# Side-chain recognition of a YbaB/EbfC protein by a minibinder

The target is a YbaB/EbfC family DNA-binding protein from *Deinococcus*.

Target sequence: MDFQAQVRAAGFPEDVQVTVRPDGGDQVFRAVGHGTGAELRLTAEAVRMYGEGPATAAALTQLRKAVEAGLPPLGADGVAAHLTFLGD

Starting binder: SDEDELRRFRRRFRIIFNVIEDAMDNPRVKYKDALEYIEYNFKSLKDDSPVVEEFKEMAIEEFRKAGSKATARDKHDFFVNLKKSFFDKLKQ

Computed backbone of the complex, before any changes:
């Protein structure tokens, strides 16, 4: 399942752009829209623990809920919040 | 240890069910995308336990049946009941 299909299935608003970038062994998801933004780090350990599909799905759901909850305006780095998914 | 593996196993299923429930409740998520998402998440779960495989097959088949004939409310109620049944069975 391609990444943008997973973003659609996670239910992001249409005017929120979601991207992914690698950072070492981790993956960082970034959501930007409505003058706000957030990043969420999915650790390699969480992927090993749950599998890539479930770990990505949970991370995107957490990121989407943070976006819907309303984030503060973007800061100087263009991202208002930094989140980490550890997988309890 | 076996206890640690059982704990991780139960956590994996809780994550999958929460993600699926969230997708089924979200009006932005089309039914077809939700079904593909369900299949993908269950397919990518690494577990060869016969009990787990039985629940995966049952969940996928029931969502396919519900989706072809069900309203959004019917699908939500079906999923809530399926999730409850699964976790109740794990407690036994």
């Amino acid at each position: 399942m391609d990444f943008q299909a997973q973003v659609r299935a996670a239910g992001f608003p249409e005017d929120v752009q979601v991207t992914v970038r690698p950072d070492g062994g981790d993956q960082v998801f970034r959501a930007v829209g409505h003058g706000t933004g957030a990043e969420l780090r999915l650790t390699a350990e969480a992927v090993r623990m749950y599998g890539e599909g479930p770990a990505t799905a949970a991370a995107l759901t957490q990121l989407r809920k943070a976006v819907e909850a309303g984030l503060p305006p973007l800061g100087a780095d263009g991202v208002a919040a930094h989140l980490t998914f550890l997988g309890d | 240890s076996d206890e640690d593996e059982l704990r991780r196993f139960r956590r994996r299923f809780r994550i999958i069910f929460n993600v699926i429930e969230d997708a089924m409740d979200n009006p932005r998520v089309k039914y077809k995308d939700a079904l593909e998402y369900i299949e993908y998440n269950f397919k990518s779960l690494k577990d060869d336990s016969p009990v787990v495989e039985e629940f995966k097959e049952m969940a996928i088949e029931e969502f396919r049946k519900a989706g072809s004939k069900a309203t959004a409310r019917d699908k939500h109620d079906f999923f809530v009941n399926l999730k409850k049944s699964f976790f109740d069975k794990l407690k036994q």

All structures and outcomes described here come from computation, not experiment.

## The binder's second helix and the loop before it

Y37A removes a binder tyrosine that rests against target Met1, Gln6, Ala9 and Ala57. The predicted interaction with the target benefits, and this variant becomes the reference, the design on which further mutations are made. Ala37 touches only Met1, but binder Asn41 now reaches target Pro54, and binder Ser44 hydrogen-bonds to the target's Gly53 backbone. Removing the ring may let helix 2 settle more closely.

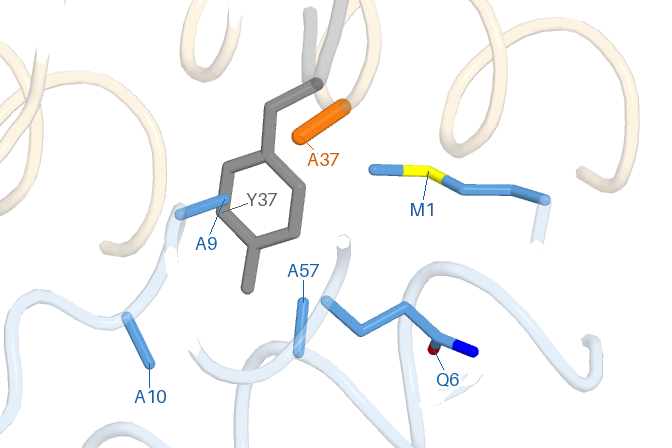
Y37A beside target Met1, Gln6, Ala9 and Ala57, with the old side chain gray, the new one orange and target residues blue. The close-ups each come from a single predicted structure, whose polar contacts are dashed; some don't hold up in repeat predictions, and the text doesn't count them.

In A23M+N26S+N41L, the outgoing alanine grazes target Ala9, Asn26 hydrogen-bonds to the target's Gly11 backbone, and Asn41 meets target Pro54. Predicted binding comes out stronger than for the reference, and all three mutations are kept. Leu41 lies against target Ala57, binder Arg12 gains backbone hydrogen bonds to target Arg48 and Tyr50, and Met23 and Ser26 make only glancing contact. Leucine plausibly suits this nonpolar surface, though its contribution is not isolated.

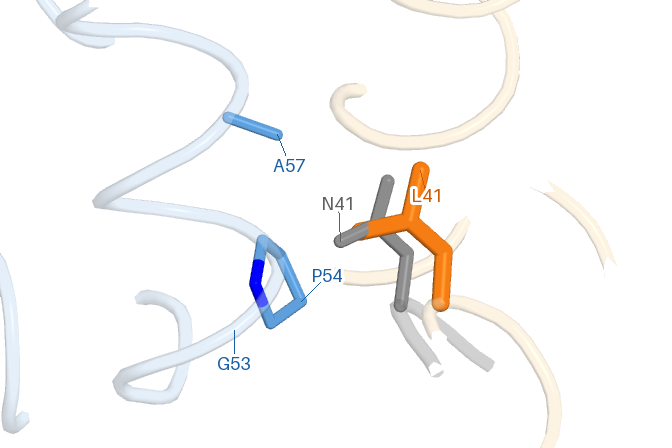
N41L with target Gly53, Pro54 and Ala57.

## The middle of the binder's first helix

V19M lengthens a side chain seated on target Ala57 and Ala58. Modelled binding deteriorates. Methionine extends to target Thr61, while binder Ile15 loses target Ala58. The alanines probably leave room for a compact partner, and a longer one displaces its neighbour.

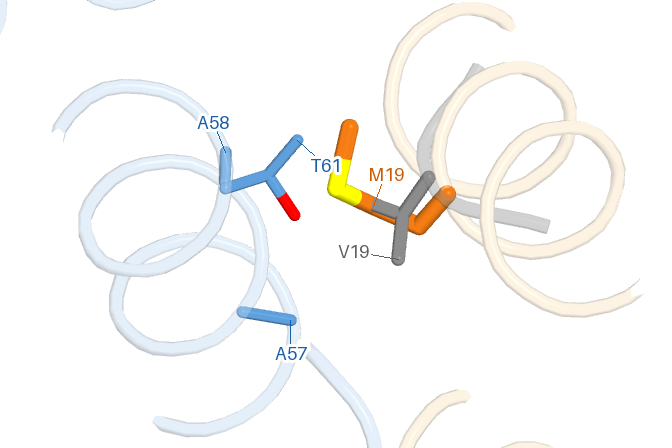
V19M with target Ala57, Ala58 and Thr61.

Consider R11Y+I15T+A37F. Binder Arg11 lies along target Met49 and Tyr50, Ile15 touches target Tyr50, Ala58 and Phe85, and Ala37 meets target Met1. Predicted affinity is sharply lowered. Tyr11 adds target Asp88, and Phe37 recovers the original tyrosine's contacts, but Thr15 gives up Ala58 and Phe85 while picking up Pro54. Poorer hydrophobic filling at 15 and renewed bulk at 37 could both be responsible.

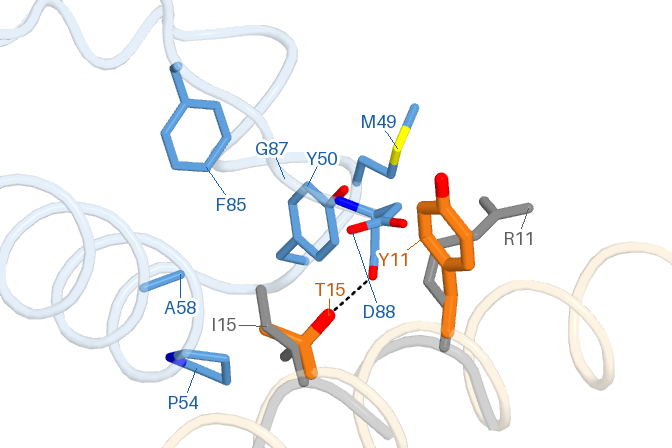
I15T and R11Y with target Met49, Tyr50, Ala58, Phe85 and Asp88.

I15S+D33E+L41N alters the same isoleucine, an aspartate paired with target Arg8, and the leucine on target Ala57. The computed interaction suffers greatly. Glu33 preserves the salt bridge and Asn41 returns to target Pro54, but Ser15 only brushes target Tyr50, and binder Arg11 loses its hold on Met49 and Tyr50. A small polar residue at 15 again accompanies a large loss, suggesting that this site needs hydrocarbon.

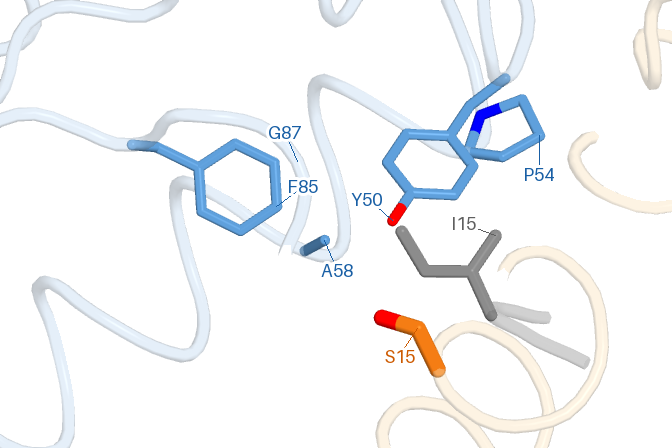
I15S with target Tyr50, Ala58 and Phe85.

V19I adds a carbon to the valine over target Ala57 and Ala58. Predicted binding comes out about equal to that of the reference, so valine stays. Isoleucine retains both alanines and adds target Pro54. Its branched shape appears to fit where the longer methionine does not.

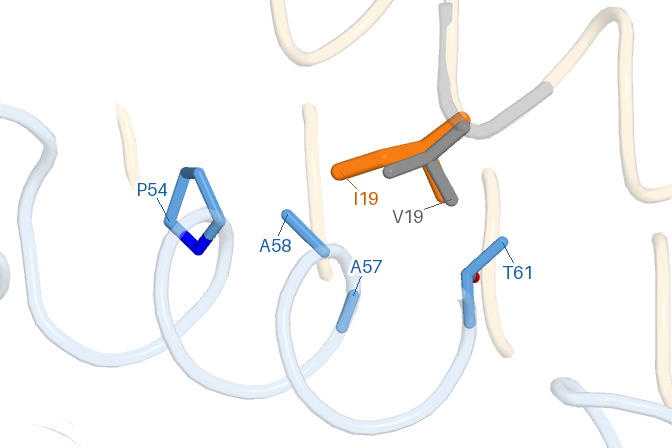
V19I with target Pro54, Ala57 and Ala58.

I15L rearranges the branching of the residue on target Tyr50, Ala58 and Phe85. Modelled binding remains comparable, and the reference is unchanged. Leucine keeps these partners and also reaches target Pro54, Gly87 and Asp88. Comparable nonpolar volume seems to matter more than the extra reach.

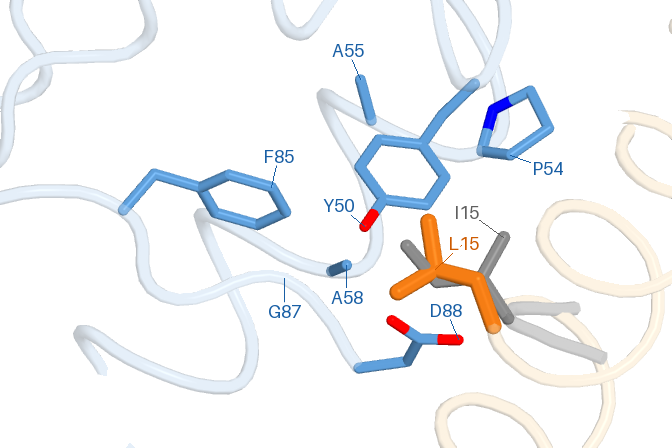
I15L with target Tyr50, Pro54, Ala58 and Phe85.

## The binder's loop and the edges of the site

S26A+R28A+V29Q changes three loop residues. Ser26 skims target Gly11, Arg28 lies across target Gly11 and Pro13 and pairs with Glu68, and Val29 touches target Ala9. Predicted affinity is lowered. Ala26 finds target Arg64, and Gln29 hydrogen-bonds to the Ala9 backbone, but Ala28 has no salt bridge and only faint contact. Uncovering Gly11 and Pro13 is one likely cost.

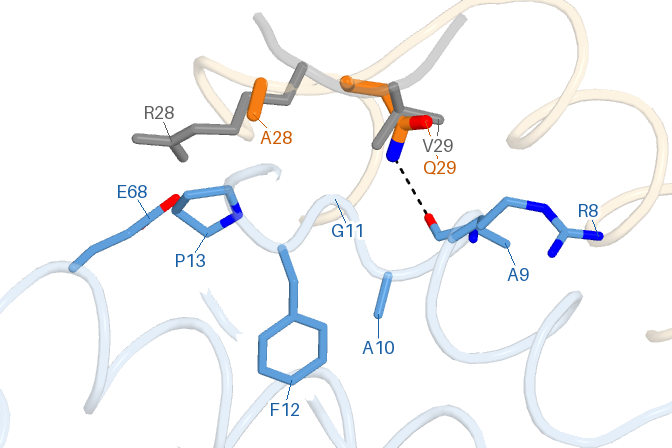
R28A and V29Q with target Ala9, Gly11, Pro13 and Glu68.

I16Y+R28M+Y40I replaces that arginine, an isoleucine on target Pro54, and a tyrosine on target Met1 and Gly53. The predicted interaction suffers severely. The variant cannot be placed reliably on the target, so contacts offer no explanation. Crowding of Pro54 by Tyr16 is conceivable, but any of the mutations could contribute.

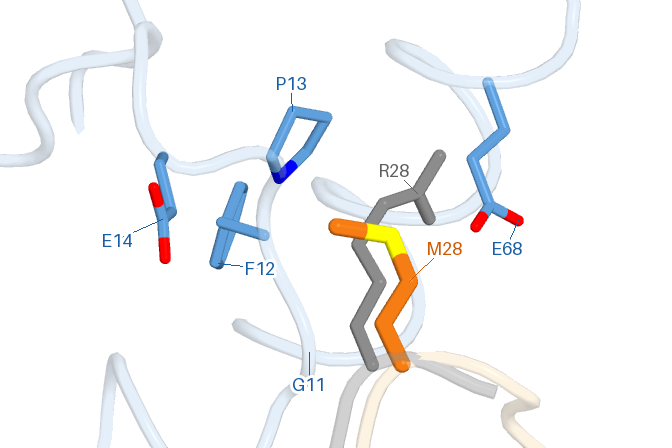
R28M, overlaid on the reference pose, with target Gly11, Pro13 and Glu68.

R8E reverses the charge of binder Arg8, which is in marginal contact with target Met49. Computed binding comes out level with the reference, and the mutation is not retained. Glutamate merely brushes target Arg48 and Met49, probably too loosely for its charge to matter.

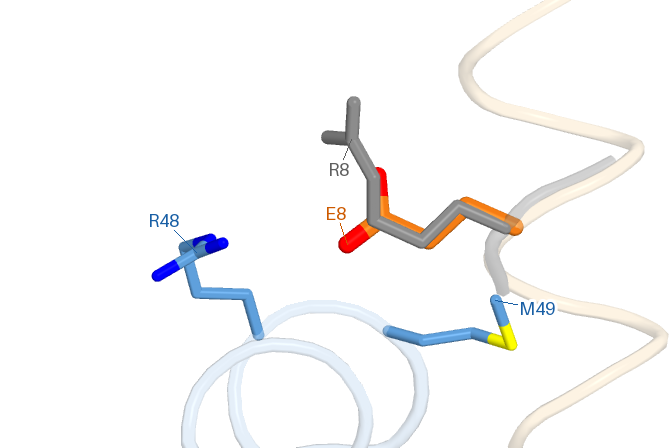
R8E with target Arg48 and Met49.

F17L+R28Y+K56A changes two binder residues without stable target contacts, along with the arginine on target Gly11, Pro13 and Glu68. Predicted binding remains comparable, and the reference stands. Leu17 and Ala56 stay off the target, while Tyr28 covers Gly11 and Pro13 without a salt bridge. The charge pair therefore looks dispensable, at least when a ring covers the target's loop.

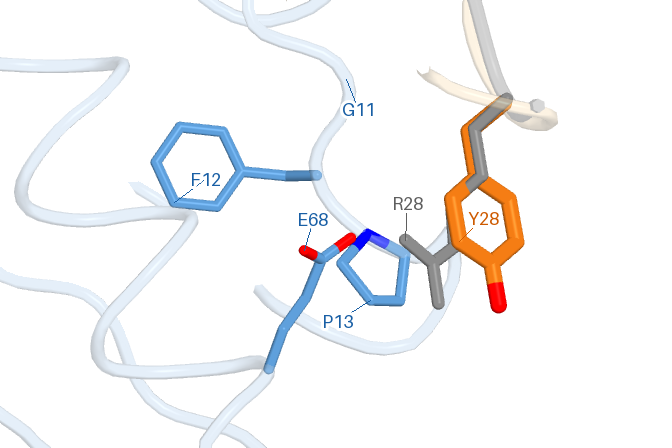
R28Y with target Gly11, Pro13 and Glu68.

## Along the binder's first helix and behind the interface

Consider R12E+V19Y+Y40F. Binder Arg12 rests on target Tyr50 and hydrogen-bonds to the backbone of target Arg48, Met49 and Tyr50. Val19 sits on the target's alanine pair, and Tyr40 on target Met1 and Gly53. Expected affinity falls steeply. Glu12 loses the hydrogen bonds, as expected of a side chain that cannot donate to carbonyls. Tyr19 keeps only Ala57, Phe40 keeps only Met1, and binder Ile15 leaves Ala58, as it does with V19M. Lost bonding and excess bulk may act together.

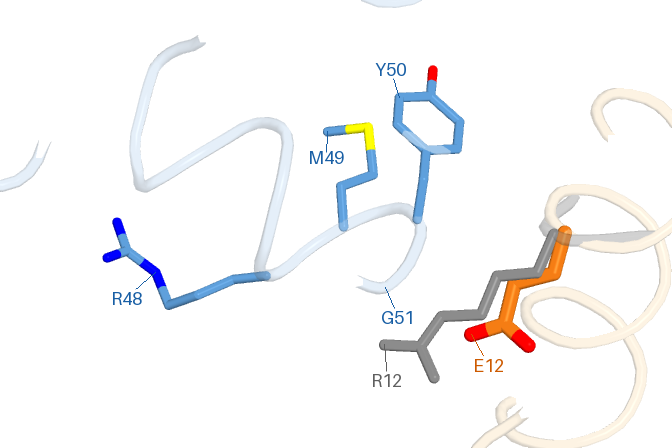
R12E with target Arg48, Met49 and Tyr50.

I16V shortens the side chain on target Pro54. The modelled interaction is essentially unaffected, and isoleucine stays. Valine still reaches the proline, so the extra carbon apparently contributes little.

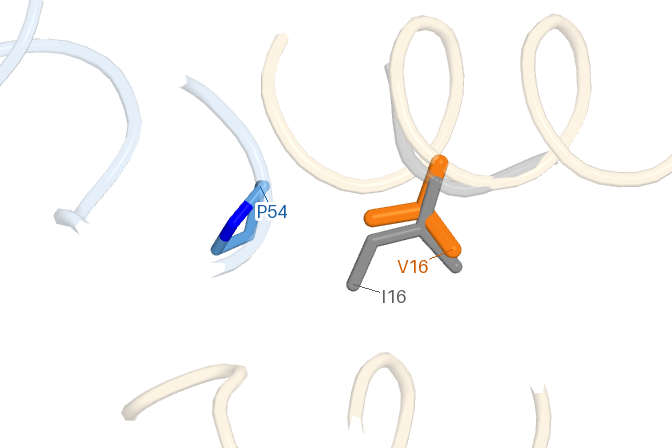
I16V with target Pro54.

D22E extends an aspartate that touches target Thr61 and forms a salt bridge with Lys65. Predicted binding comes out about equal to that of the reference, which keeps aspartate. Glutamate maintains both contacts, and a hydrogen bond involving backbone forms with target Arg64. The flexible lysine can presumably accommodate either acid.

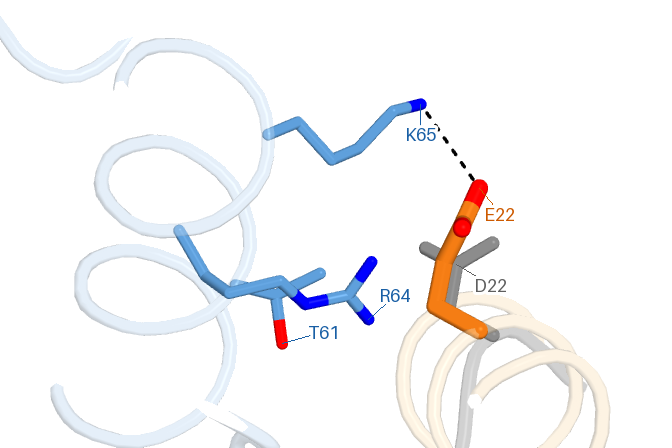
D22E with target Thr61, Arg64 and Lys65.

I15L+D25S+F63R revisits the isoleucine on target Tyr50, Ala58 and Phe85, together with two binder residues that have no lasting target contact. Computed binding improves, and this variant becomes the reference. Leu15 touches Tyr50, Pro54 and Ala58, and binder Met23, Leu41 and Leu45 gain contact with target Ala9, Gly53 and Pro54, respectively. Binder Asp33 loses its salt bridge to target Arg8. Since I15L alone is neutral, Ser25 or Arg63 may help indirectly, perhaps together with it, but neither touches the target and the cause remains unclear.

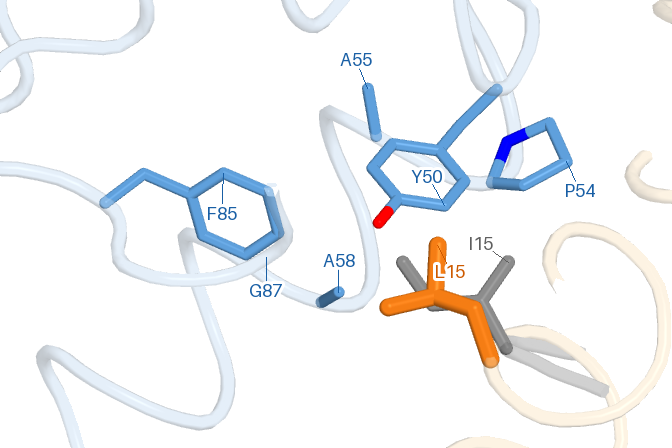
I15L with target Tyr50, Pro54, Ala58 and Phe85.

A72P alters a residue in binder helix 4 that makes no persistent contact with the target. Predicted affinity is neither raised nor lowered, and alanine stays. Proline also lies clear of the target, which likely explains the indifference.

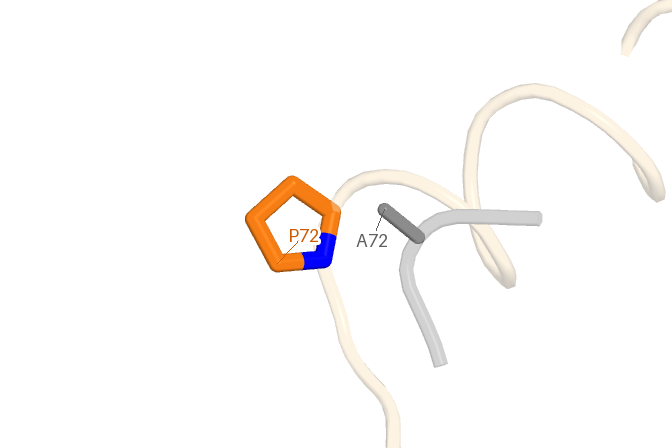
A72P, with no target residue near enough to be drawn.

## The interface as a whole

The best design carries I15L+A23M+D25S+N26S+Y37A+N41L+F63R. It is predicted to bind far better than the starting binder, and its interface is modelled with confidence.

Final binder: SDEDELRRFRRRFRLIFNVIEDMMSSPRVKYKDALEAIEYLFKSLKDDSPVVEEFKEMAIEERRKAGSKATARDKHDFFVNLKKSFFDKLKQ

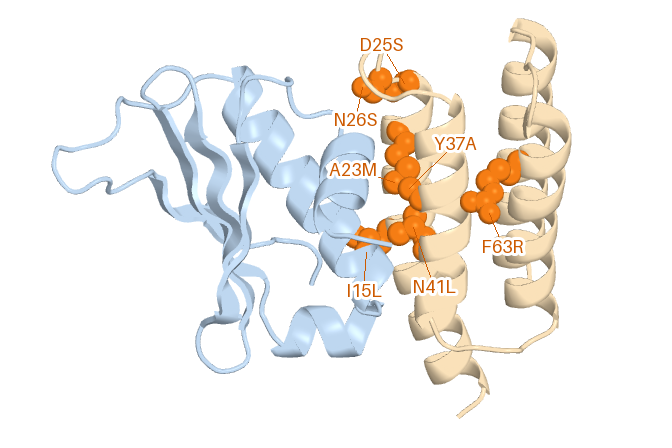
The final complex, with the target pale blue, the binder pale orange and side chains that differ from the start as orange spheres.

The predictions favor compact hydrophobic side chains over target Tyr50, Pro54, Ala57 and Ala58: leucine or isoleucine at binder position 15, and valine or isoleucine at 16 and 19. On helix 2 they favor alanine over tyrosine at 37, while leucines at 41 and 45 meet Pro54 in the best design.

Around this core, the favored design has binder Arg11 and Arg12 against target Tyr50, with Arg12 bonding to the Met49 backbone. An acid at binder position 22 faces target Lys65, and a broad side chain at 28, arginine or apparently tyrosine, covers target Gly11 and Pro13.

The clearest things to avoid are methionine at 19 and tyrosine at 37. Small polar residues at 15, glutamate at 12, tyrosine at 16 or 19, and alanine or methionine at 28 are also suspect, though they appear only in combined variants. Throughout, the predictions appear to reward a close fit more than added reach.